Client: The target is an Rrf2 family transcriptional regulator from the PVC group, possibly just one domain of it.

Target sequence: MRVSTRGRYGVRLMIELALQRGQEKLTLKAVARRQGISEKYLWQVAHALQKAGLIRATAGARGGYVLARPASAITLLDILTALEGDIHPVECVKRPGACDRSSTCAAREMWSEVGRKIAAVLGGVGLEGVAAQQRRISEAKAISYVI

Starting minibinder: GRSKAVRRVMSKVRRIMKNLDKYSEKEKFRYAKQILKKLAKHDDFTDEDLNELFEFASLVFQDHQELFDLAFDVVMNPGNEKLAKKFVRRVEKV

Folding the sequences together gives this model.
Amino acid sequence: MRVSTRGRYGVRLMIELALQRGQEKLTLKAVARRQGISEKYLWQVAHALQKAGLIRATAGARGGYVLARPASAITLLDILTALEGDIHPVECVKRPGACDRSSTCAAREMWSEVGRKIAAVLGGVGLEGVAAQQRRISEAKAISYVI
Amino acid sequence: GRSKAVRRVMSKVRRIMKNLDKYSEKEKFRYAKQILKKLAKHDDFTDEDLNELFEFASLVFQDHQELFDLAFDVVMNPGNEKLAKKFVRRVEKV
């Protein structure tokens, strides 16, 4: 299984939003610049995340985006489901009819269980925890440069 | 450069966004319909114009899944009359 460019950029955007403090707003232009992502591609990511209820656009002089609910209520599974759809390791699991043996196939049952385990792992990874880890890494790096 | 028609559209977009909280939902939808129809008629919107139009569409439609999808398609495909007509027809049913 491979997380697409879309999924990777979506996780980066969500971490950026989770690192915001107070009422500060984040523009997609600023994220695109900092992360090296095309603005047009980031609009596609933001559109999907807005539809999933993970982020919201806010009015203001410079515009901006915020998390639609607390980072503690958002998992990596939520983010990747919004951007990739349901997580499936093979096509047979995603579309049972894709293999004419899918209803009786032991390999399909194995891959279905793998998919459930992947979803459970992703569902156990909270955005708040990832953002806290990113903050610690960034602060450790800044201290190193000062010394 | 940009035509005078596109510059007037973008000036209108900025004025609407500045006063967005003063408009009812019905008024916001009417303005968005007027604005996004013009994407089908002009081919000289810049990337910055489209960024502003995406933000505008997000602010107006982010709570209306089907309308947001159609508005997004219009913004991503300037000059596409079919998408613009589809969007307009659906807005008019609300």
């Amino acid at each position: 299984m491979r997380v697409s460019t879309r999924g990777r950029y979506g996780v980066r955007l969500m971490i950026e939003l989770a690192l915001q403090r107070g009422q500060e707003k984040l523009t997609l232009k600023a994220v695109a610049r900092r992360q090296g992502i095309s603005e047009k591609y980031l609009w596609q990511v933001a559109h999907a995340l807005q539809k999933a209820g993970l982020i919201r656009a806010t009015a203001g002089a410079r515009g901006g985006y915020v998390l639609a609910r607390p980072a503690s209520a958002i998992t990596l599974l939520d983010i990747l489901t919004a951007l990739e759809g349901d997580i499936h390791p093979v096509e047979c699991v995603k579309r049972p009819g894709a293999c004419d043996r899918s209803s009786t196939c032991a390999a399909r049952e194995m891959w279905s269980e793998v998919g459930r385990k992947i979803a459970a792992v992703l569902g156990g990874v909270g955005l708040e925890g990832v953002a806290a880890q990113q903050r610690r890494i960034s602060e450790a790096k800044a201290i190193s440069y000062v010394i | 450069g940009r035509s005078k028609a596109v510059r007037r559209v973008m000036s209108k977009v900025r004025r609407i966004m500045k006063n967005l909280d003063k408009y009812s939902e019905k008024e916001k939808f009417r303005y968005a319909k007027q604005i996004l129809k013009k994407l089908a008629k002009h081919d000289d919107f810049t990337d910055e114009d489209l960024n502003e139009l995406f933000e505008f569409a997000s602010l107006v439609f982010q709570d209306h899944q089907e309308l947001f999808d159609l508005a997004f398609d219009v913004v991503m495909n300037p000059g596409n009359e079919k998408l613009a007509k589809k969007f307009v027809r659906r807005v008019e049913k609300v």

Consultant: Every structure and outcome here is a computed prediction, and none comes from an assay.

Client: In the first mutant, I'm worried Glu48Asp and Asn51Asp might wreck binding. Binder Glu48 forms a salt bridge with target Lys29 and lies near Glu39, while Asn51 packs against and hydrogen-bonds to target Trp43. Should I be?

Consultant: No, binding is predicted to improve, so this becomes the working design. Both aspartates keep those contacts, although Asp51 also sits near the like-charged Glu39. Binder Glu55 gains a hydrogen bond to the backbone of target Gly64. The shorter chain at 48 may let the helix settle better, but neither edit can be credited alone.

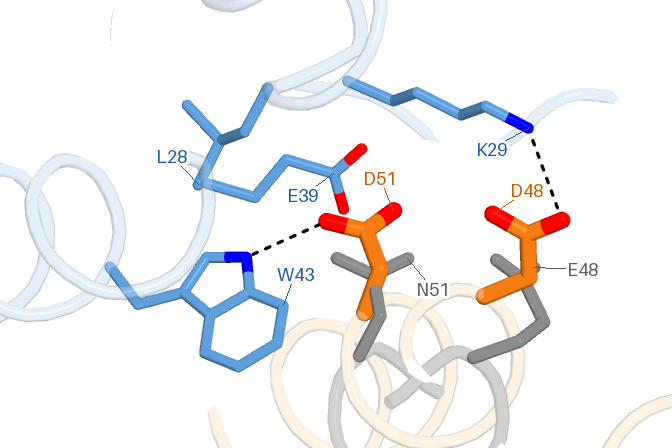
Glu48Asp and Asn51Asp beside target Lys29, Glu39 and Trp43, with old side chains gray, new ones orange and target residues blue. Only one of the repeated predictions is pictured each time, with dashes for its possible hydrogen bonds; some don't hold up in repeat predictions, and the text doesn't count them.

Client: Binder Ser58 hydrogen-bonds to target Gln50. If Ser58Asp were made, would binding suffer?

Consultant: Yes, badly, according to the prediction. The mutant has no reliable bound arrangement, so I can't describe new contacts. A site suited to a small hydroxyl may not tolerate a larger, charged group. Ser58 stays.

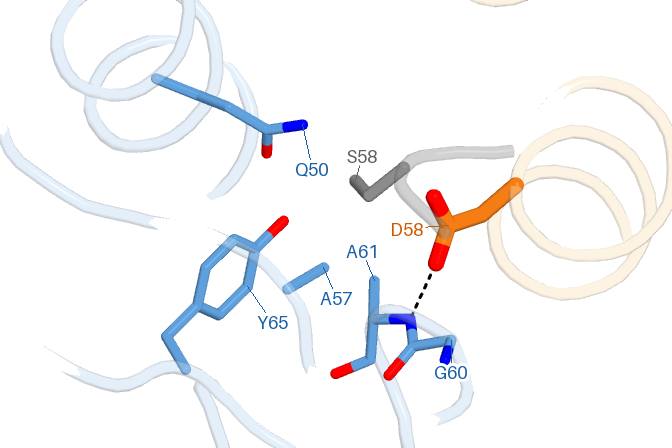
Ser58Asp with target Gln50, Ala57 and Tyr65.

Client: Could Phe68Trp with Phe72Met boost binding? Binder Phe68 rests against target His47 and Gln50, and Phe72 against Trp43, Gln44 and His47.

Consultant: No, predicted binding falls sharply, and both phenylalanines remain. The replacements touch the same residues, and binder Ser58 gains a hydrogen bond to target Tyr65, so the contacts don't explain the drop. A bulkier ring or a flexible chain may fit this helix less snugly.

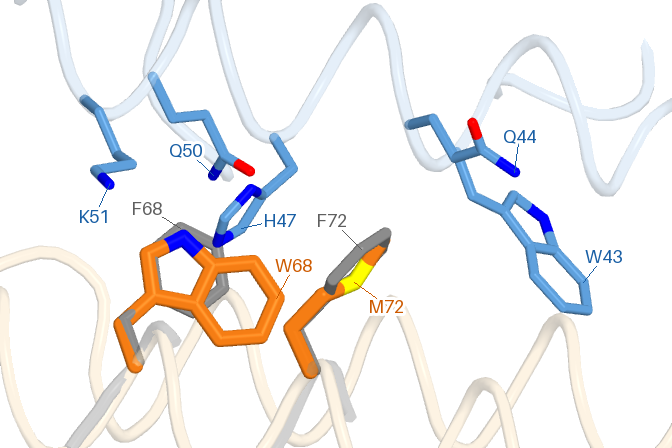
Phe68Trp and Phe72Met with target Trp43, Gln44, His47 and Gln50.

Client: Binder Asp69 hydrogen-bonds to target His47 and lies against Lys51, forming a salt bridge. Should I worry about Asp69Asn?

Consultant: Yes, binding is predicted to be far worse, with no dependable placement on the target. Asparagine is about the same size but neutral, which suggests that the negative charge matters here. We keep Asp69.

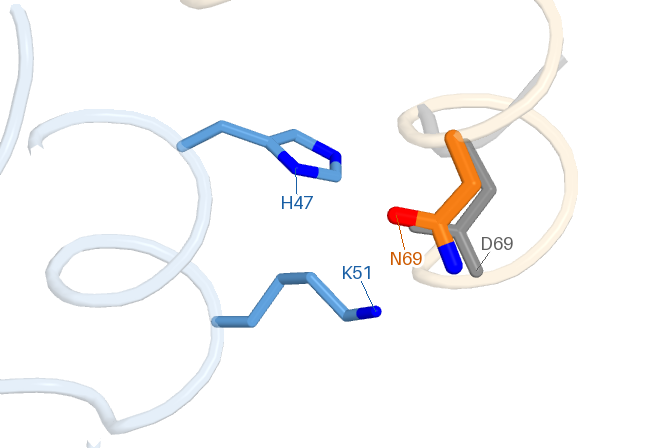
Asp69Asn, overlaid on the earlier design's pose, with target His47 and Lys51.

Client: Would binding suffer with Asp51Glu and Leu59Phe? Binder Asp51 touches and hydrogen-bonds to target Trp43, close to Glu39, and Leu59 covers target Ala57, Thr58 and Ala59.

Consultant: Yes, the modelled loss is large, so neither is kept. Glu51 still touches Trp43 near Glu39, but its hydrogen bond moves to the backbone of Lys29, which it also leans on. Phe59 has leucine's partners. Elsewhere, binder Glu55 loses its bond to Gly64, and binder Gln65 and Met76 stop packing against target Lys51 and Lys40, respectively. Either larger side chain could be nudging the binder out of place.

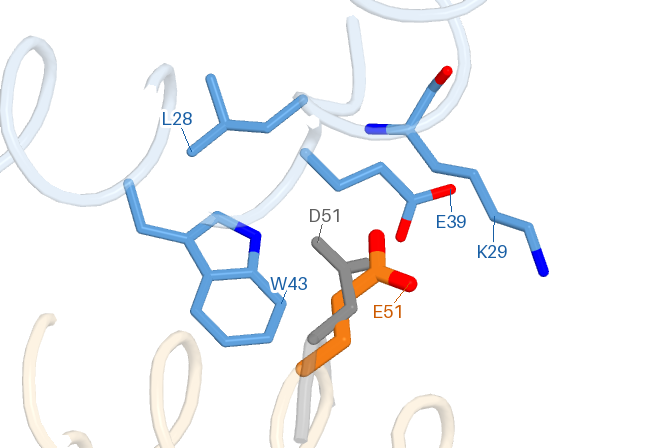
Asp51Glu with target Lys29, Glu39 and Trp43.

Client: Binder Leu50 sits against target Trp43. Could Leu50Ala strengthen binding?

Consultant: No, it is predicted to weaken it, and Leu50 stays. Alanine still reaches Trp43, but its methyl group probably covers less of the ring.

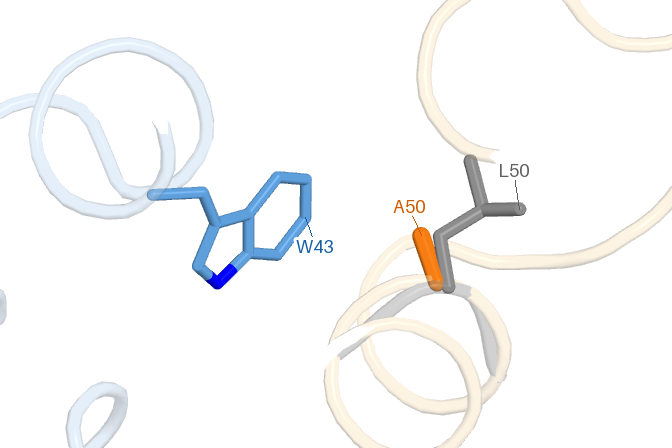
Leu50Ala beside target Trp43.

Client: I'm nervous about Phe68Thr, which replaces the binder ring lying on target His47 and Gln50. Should I be?

Consultant: Yes, computed binding is much poorer, and no convincing complex emerges. Small, polar threonine presumably can't supply the broad surface of a phenyl ring. The working design is unchanged.

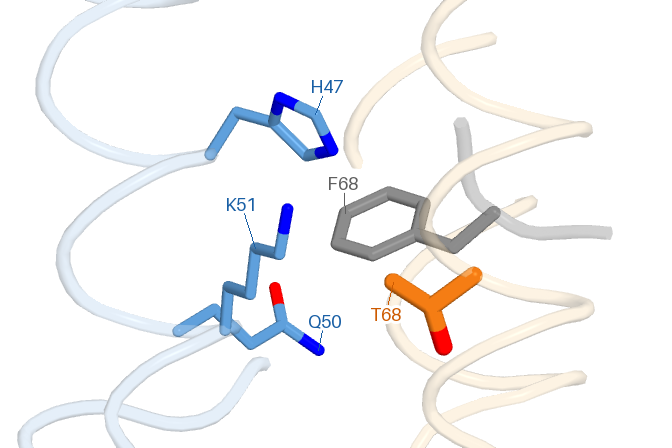
Phe68Thr with target His47, Gln50 and Lys51.

Client: Binder Ser58 bonds to target Gln50, while the binder's loop residue Gln62 lies along target Arg56 and Ala57 and hydrogen-bonds to the Ala57 backbone. Would Ser58Glu with Gln62Asn hurt binding?

Consultant: Yes, severely in the prediction, which leaves the binder's position uncertain. Glutamate again puts bulk and charge at 58, and asparagine may be too short to reach the target's strand. I can't apportion the blame, and both are dropped.

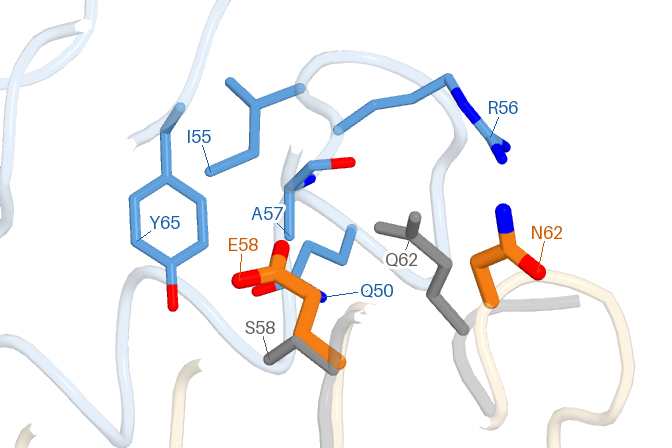
Ser58Glu and Gln62Asn, overlaid on the earlier design's pose, with target Gln50, Arg56 and Ala57.

Client: Could Gln62Ala alone improve binding, replacing the binder side chain that meets target Arg56 and Ala57?

Consultant: No, a large drop is expected, again without a trustworthy bound structure. Alanine has neither glutamine's reach nor its amide, so it probably loses hold of the strand. Gln62 remains.

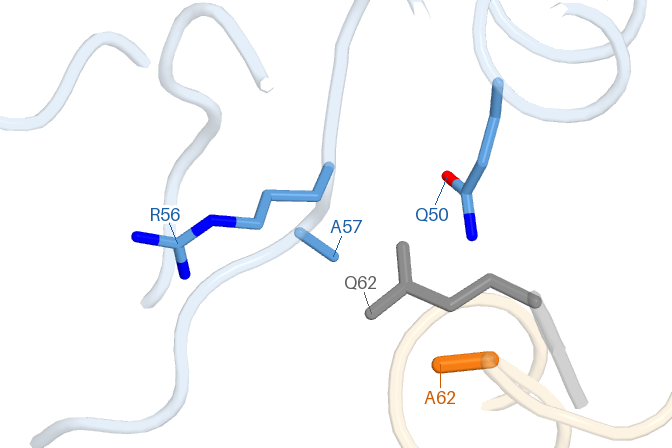
Gln62Ala with target Gln50, Arg56 and Ala57.

Client: Should I worry about Leu50Tyr, where the binder's leucine meets target Trp43?

Consultant: Yes, binding is predicted to worsen, so we keep leucine. Tyrosine still contacts Trp43, and binder Asp48 is no longer close to target Glu39, but easing that repulsion brings no net gain. Since smaller and larger replacements both fare worse, shape seems to matter here.

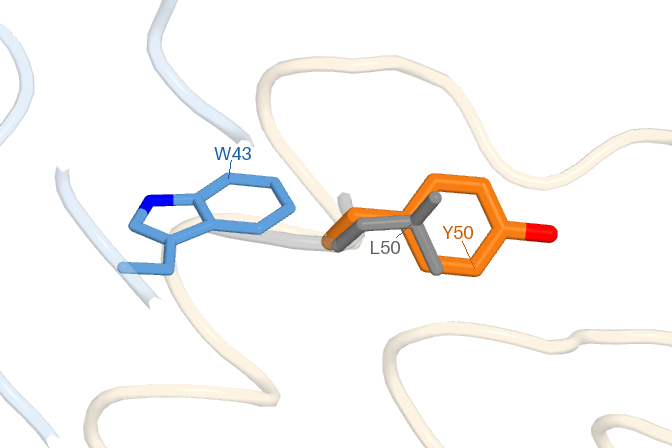
Leu50Tyr beside target Trp43.

Client: If Leu50Ile and Asp63Gln were made, would binding suffer? Binder Leu50 touches target Trp43, and Asp63 forms a salt bridge with target Arg56.

Consultant: Yes, predicted binding suffers greatly, and neither goes forward. Ile50 still meets Trp43, but Gln63 finds no lasting partner. Binder Asp47 also comes near the like-charged target Glu39, and binder Met76 loses target Gln44. The missing salt bridge is a plausible cause, though isoleucine's different branching may contribute.

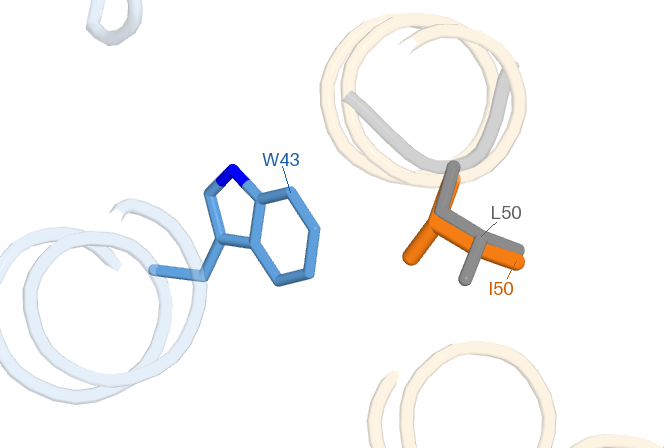
Leu50Ile beside target Trp43.

Client: Binder Glu55 touches target Gly63 and hydrogen-bonds to the Gly64 backbone. Could Glu55His boost binding?

Consultant: Yes, the prediction improves, and His55 joins both earlier aspartates in the working design. It hydrogen-bonds to the backbones of target Thr58 and Gly64 and nestles against Gly63, Gly64 and Tyr65. Glycines leave the backbone accessible, which probably suits a flat ring that can both pack and hydrogen-bond.

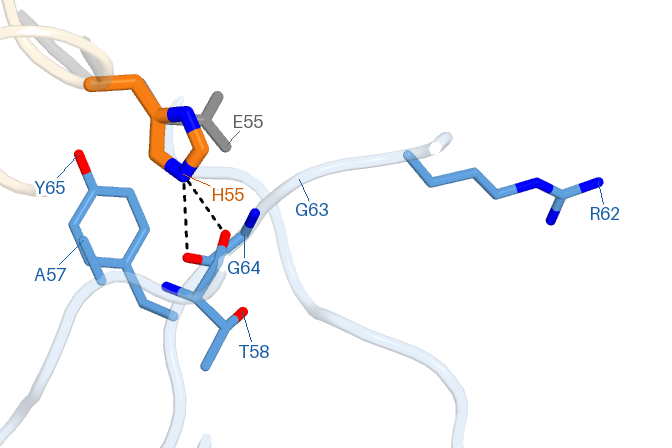
Glu55His with target Thr58, Gly63, Gly64 and Tyr65.

Client: Binder Asp51 packs against and bonds to target Trp43, near the acidic Glu39. Is Asp51Lys cause for concern?

Consultant: Yes, modelled binding weakens, so Asp51 stays. Lysine touches Trp43 but loses the hydrogen bond. Binder Phe54 loses contact with target Tyr65, and His55 stops packing on Gly64. Although the like-charge clashes of positions 48 and 51 with Glu39 disappear, a short acceptor beside Trp43 seems to be worth more.

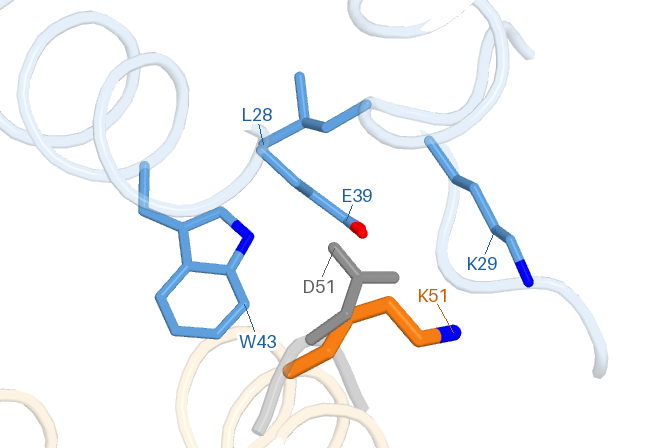
Asp51Lys with target Lys29, Glu39 and Trp43.

Client: Would Arg14Asp with Phe68Leu harm binding? Binder Arg14 has no persistent target contact, while Phe68 lies on target His47 and Gln50.

Consultant: Yes, the predicted harm is large, and both are discarded. Asp14 likewise has no steady partner, and Leu68 keeps both neighbors. Binder Ser58 now touches and hydrogen-bonds to target Tyr65, but Phe54 loses Tyr65, and Phe72 loses Trp43 and Gln44. The binder seems to shift, though this pair can't show which edit is responsible.

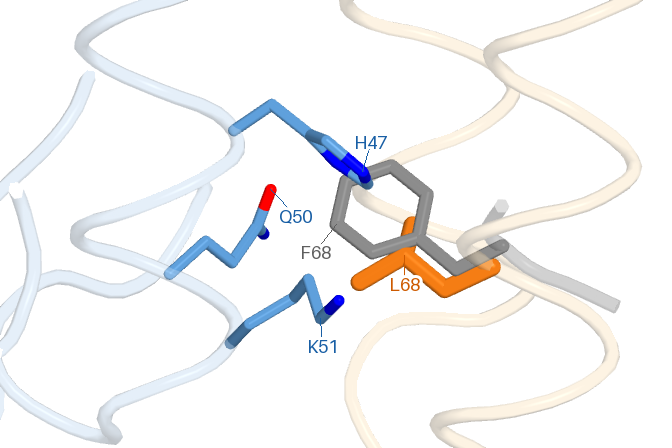
Phe68Leu with target His47, Gln50 and Lys51.

Client: Could Phe68Leu alone, at that same spot on target His47 and Gln50, help binding?

Consultant: No, predicted binding is again far worse, so the edit at 14 isn't needed for a large loss. Leu68 touches only His47, binder His55 stops packing on target Gly64, and binder Met76 loses target Gln44. Phenylalanine's size and flatness probably help seat the wider interface, so it stays.

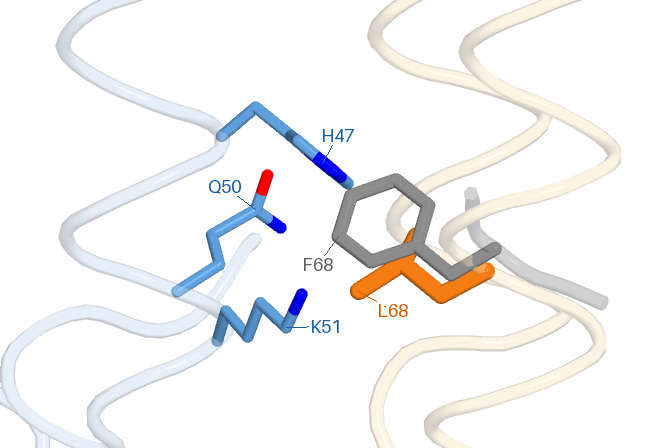
Phe68Leu as a single edit, with target His47, Gln50 and Lys51.

Client: Which design comes out best overall?

Consultant: The one carrying Glu48Asp, Asn51Asp and Glu55His. It is predicted to bind far better than the starting design, with a confidently modelled interface.

Final sequence: GRSKAVRRVMSKVRRIMKNLDKYSEKEKFRYAKQILKKLAKHDDFTDDDLDELFHFASLVFQDHQELFDLAFDVVMNPGNEKLAKKFVRRVEKV

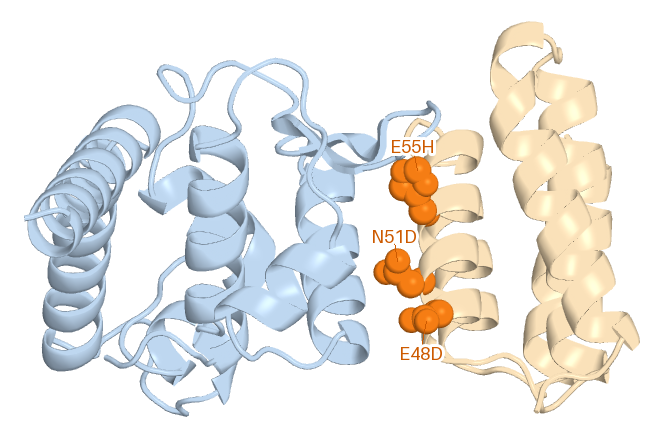
The final complex, with the target pale blue, the binder pale orange and side chains that differ from the start as orange spheres.

Client: So what does this target want from a binder?

Consultant: The predictions favor close-fitting hydrophobic side chains along the target helix that carries Trp43, His47 and Gln50, especially the binder's Leu50 and Phe68. Binder Phe54, Phe72 and Met76 also line that helix, and Leu59 covers the nearby strand, but their individual contributions aren't isolated.

Around this core, they favor acids facing the target's positive charges: Asp69 at Lys51 and, on evidence from paired edits only, Asp48 at Lys29 and Asp63 at Arg56. They also favor well-placed hydrogen-bonding groups, with short Asp51 at Trp43, small Ser58 at Gln50, and His55 and Gln62 reaching the target's backbone.

They argue against acids at binder position 58, neutralizing 69, shortening 62, putting long side chains at 51 and resizing 50 or 68. Touching the same target residues isn't enough, since several mutants do so and still lose predicted binding.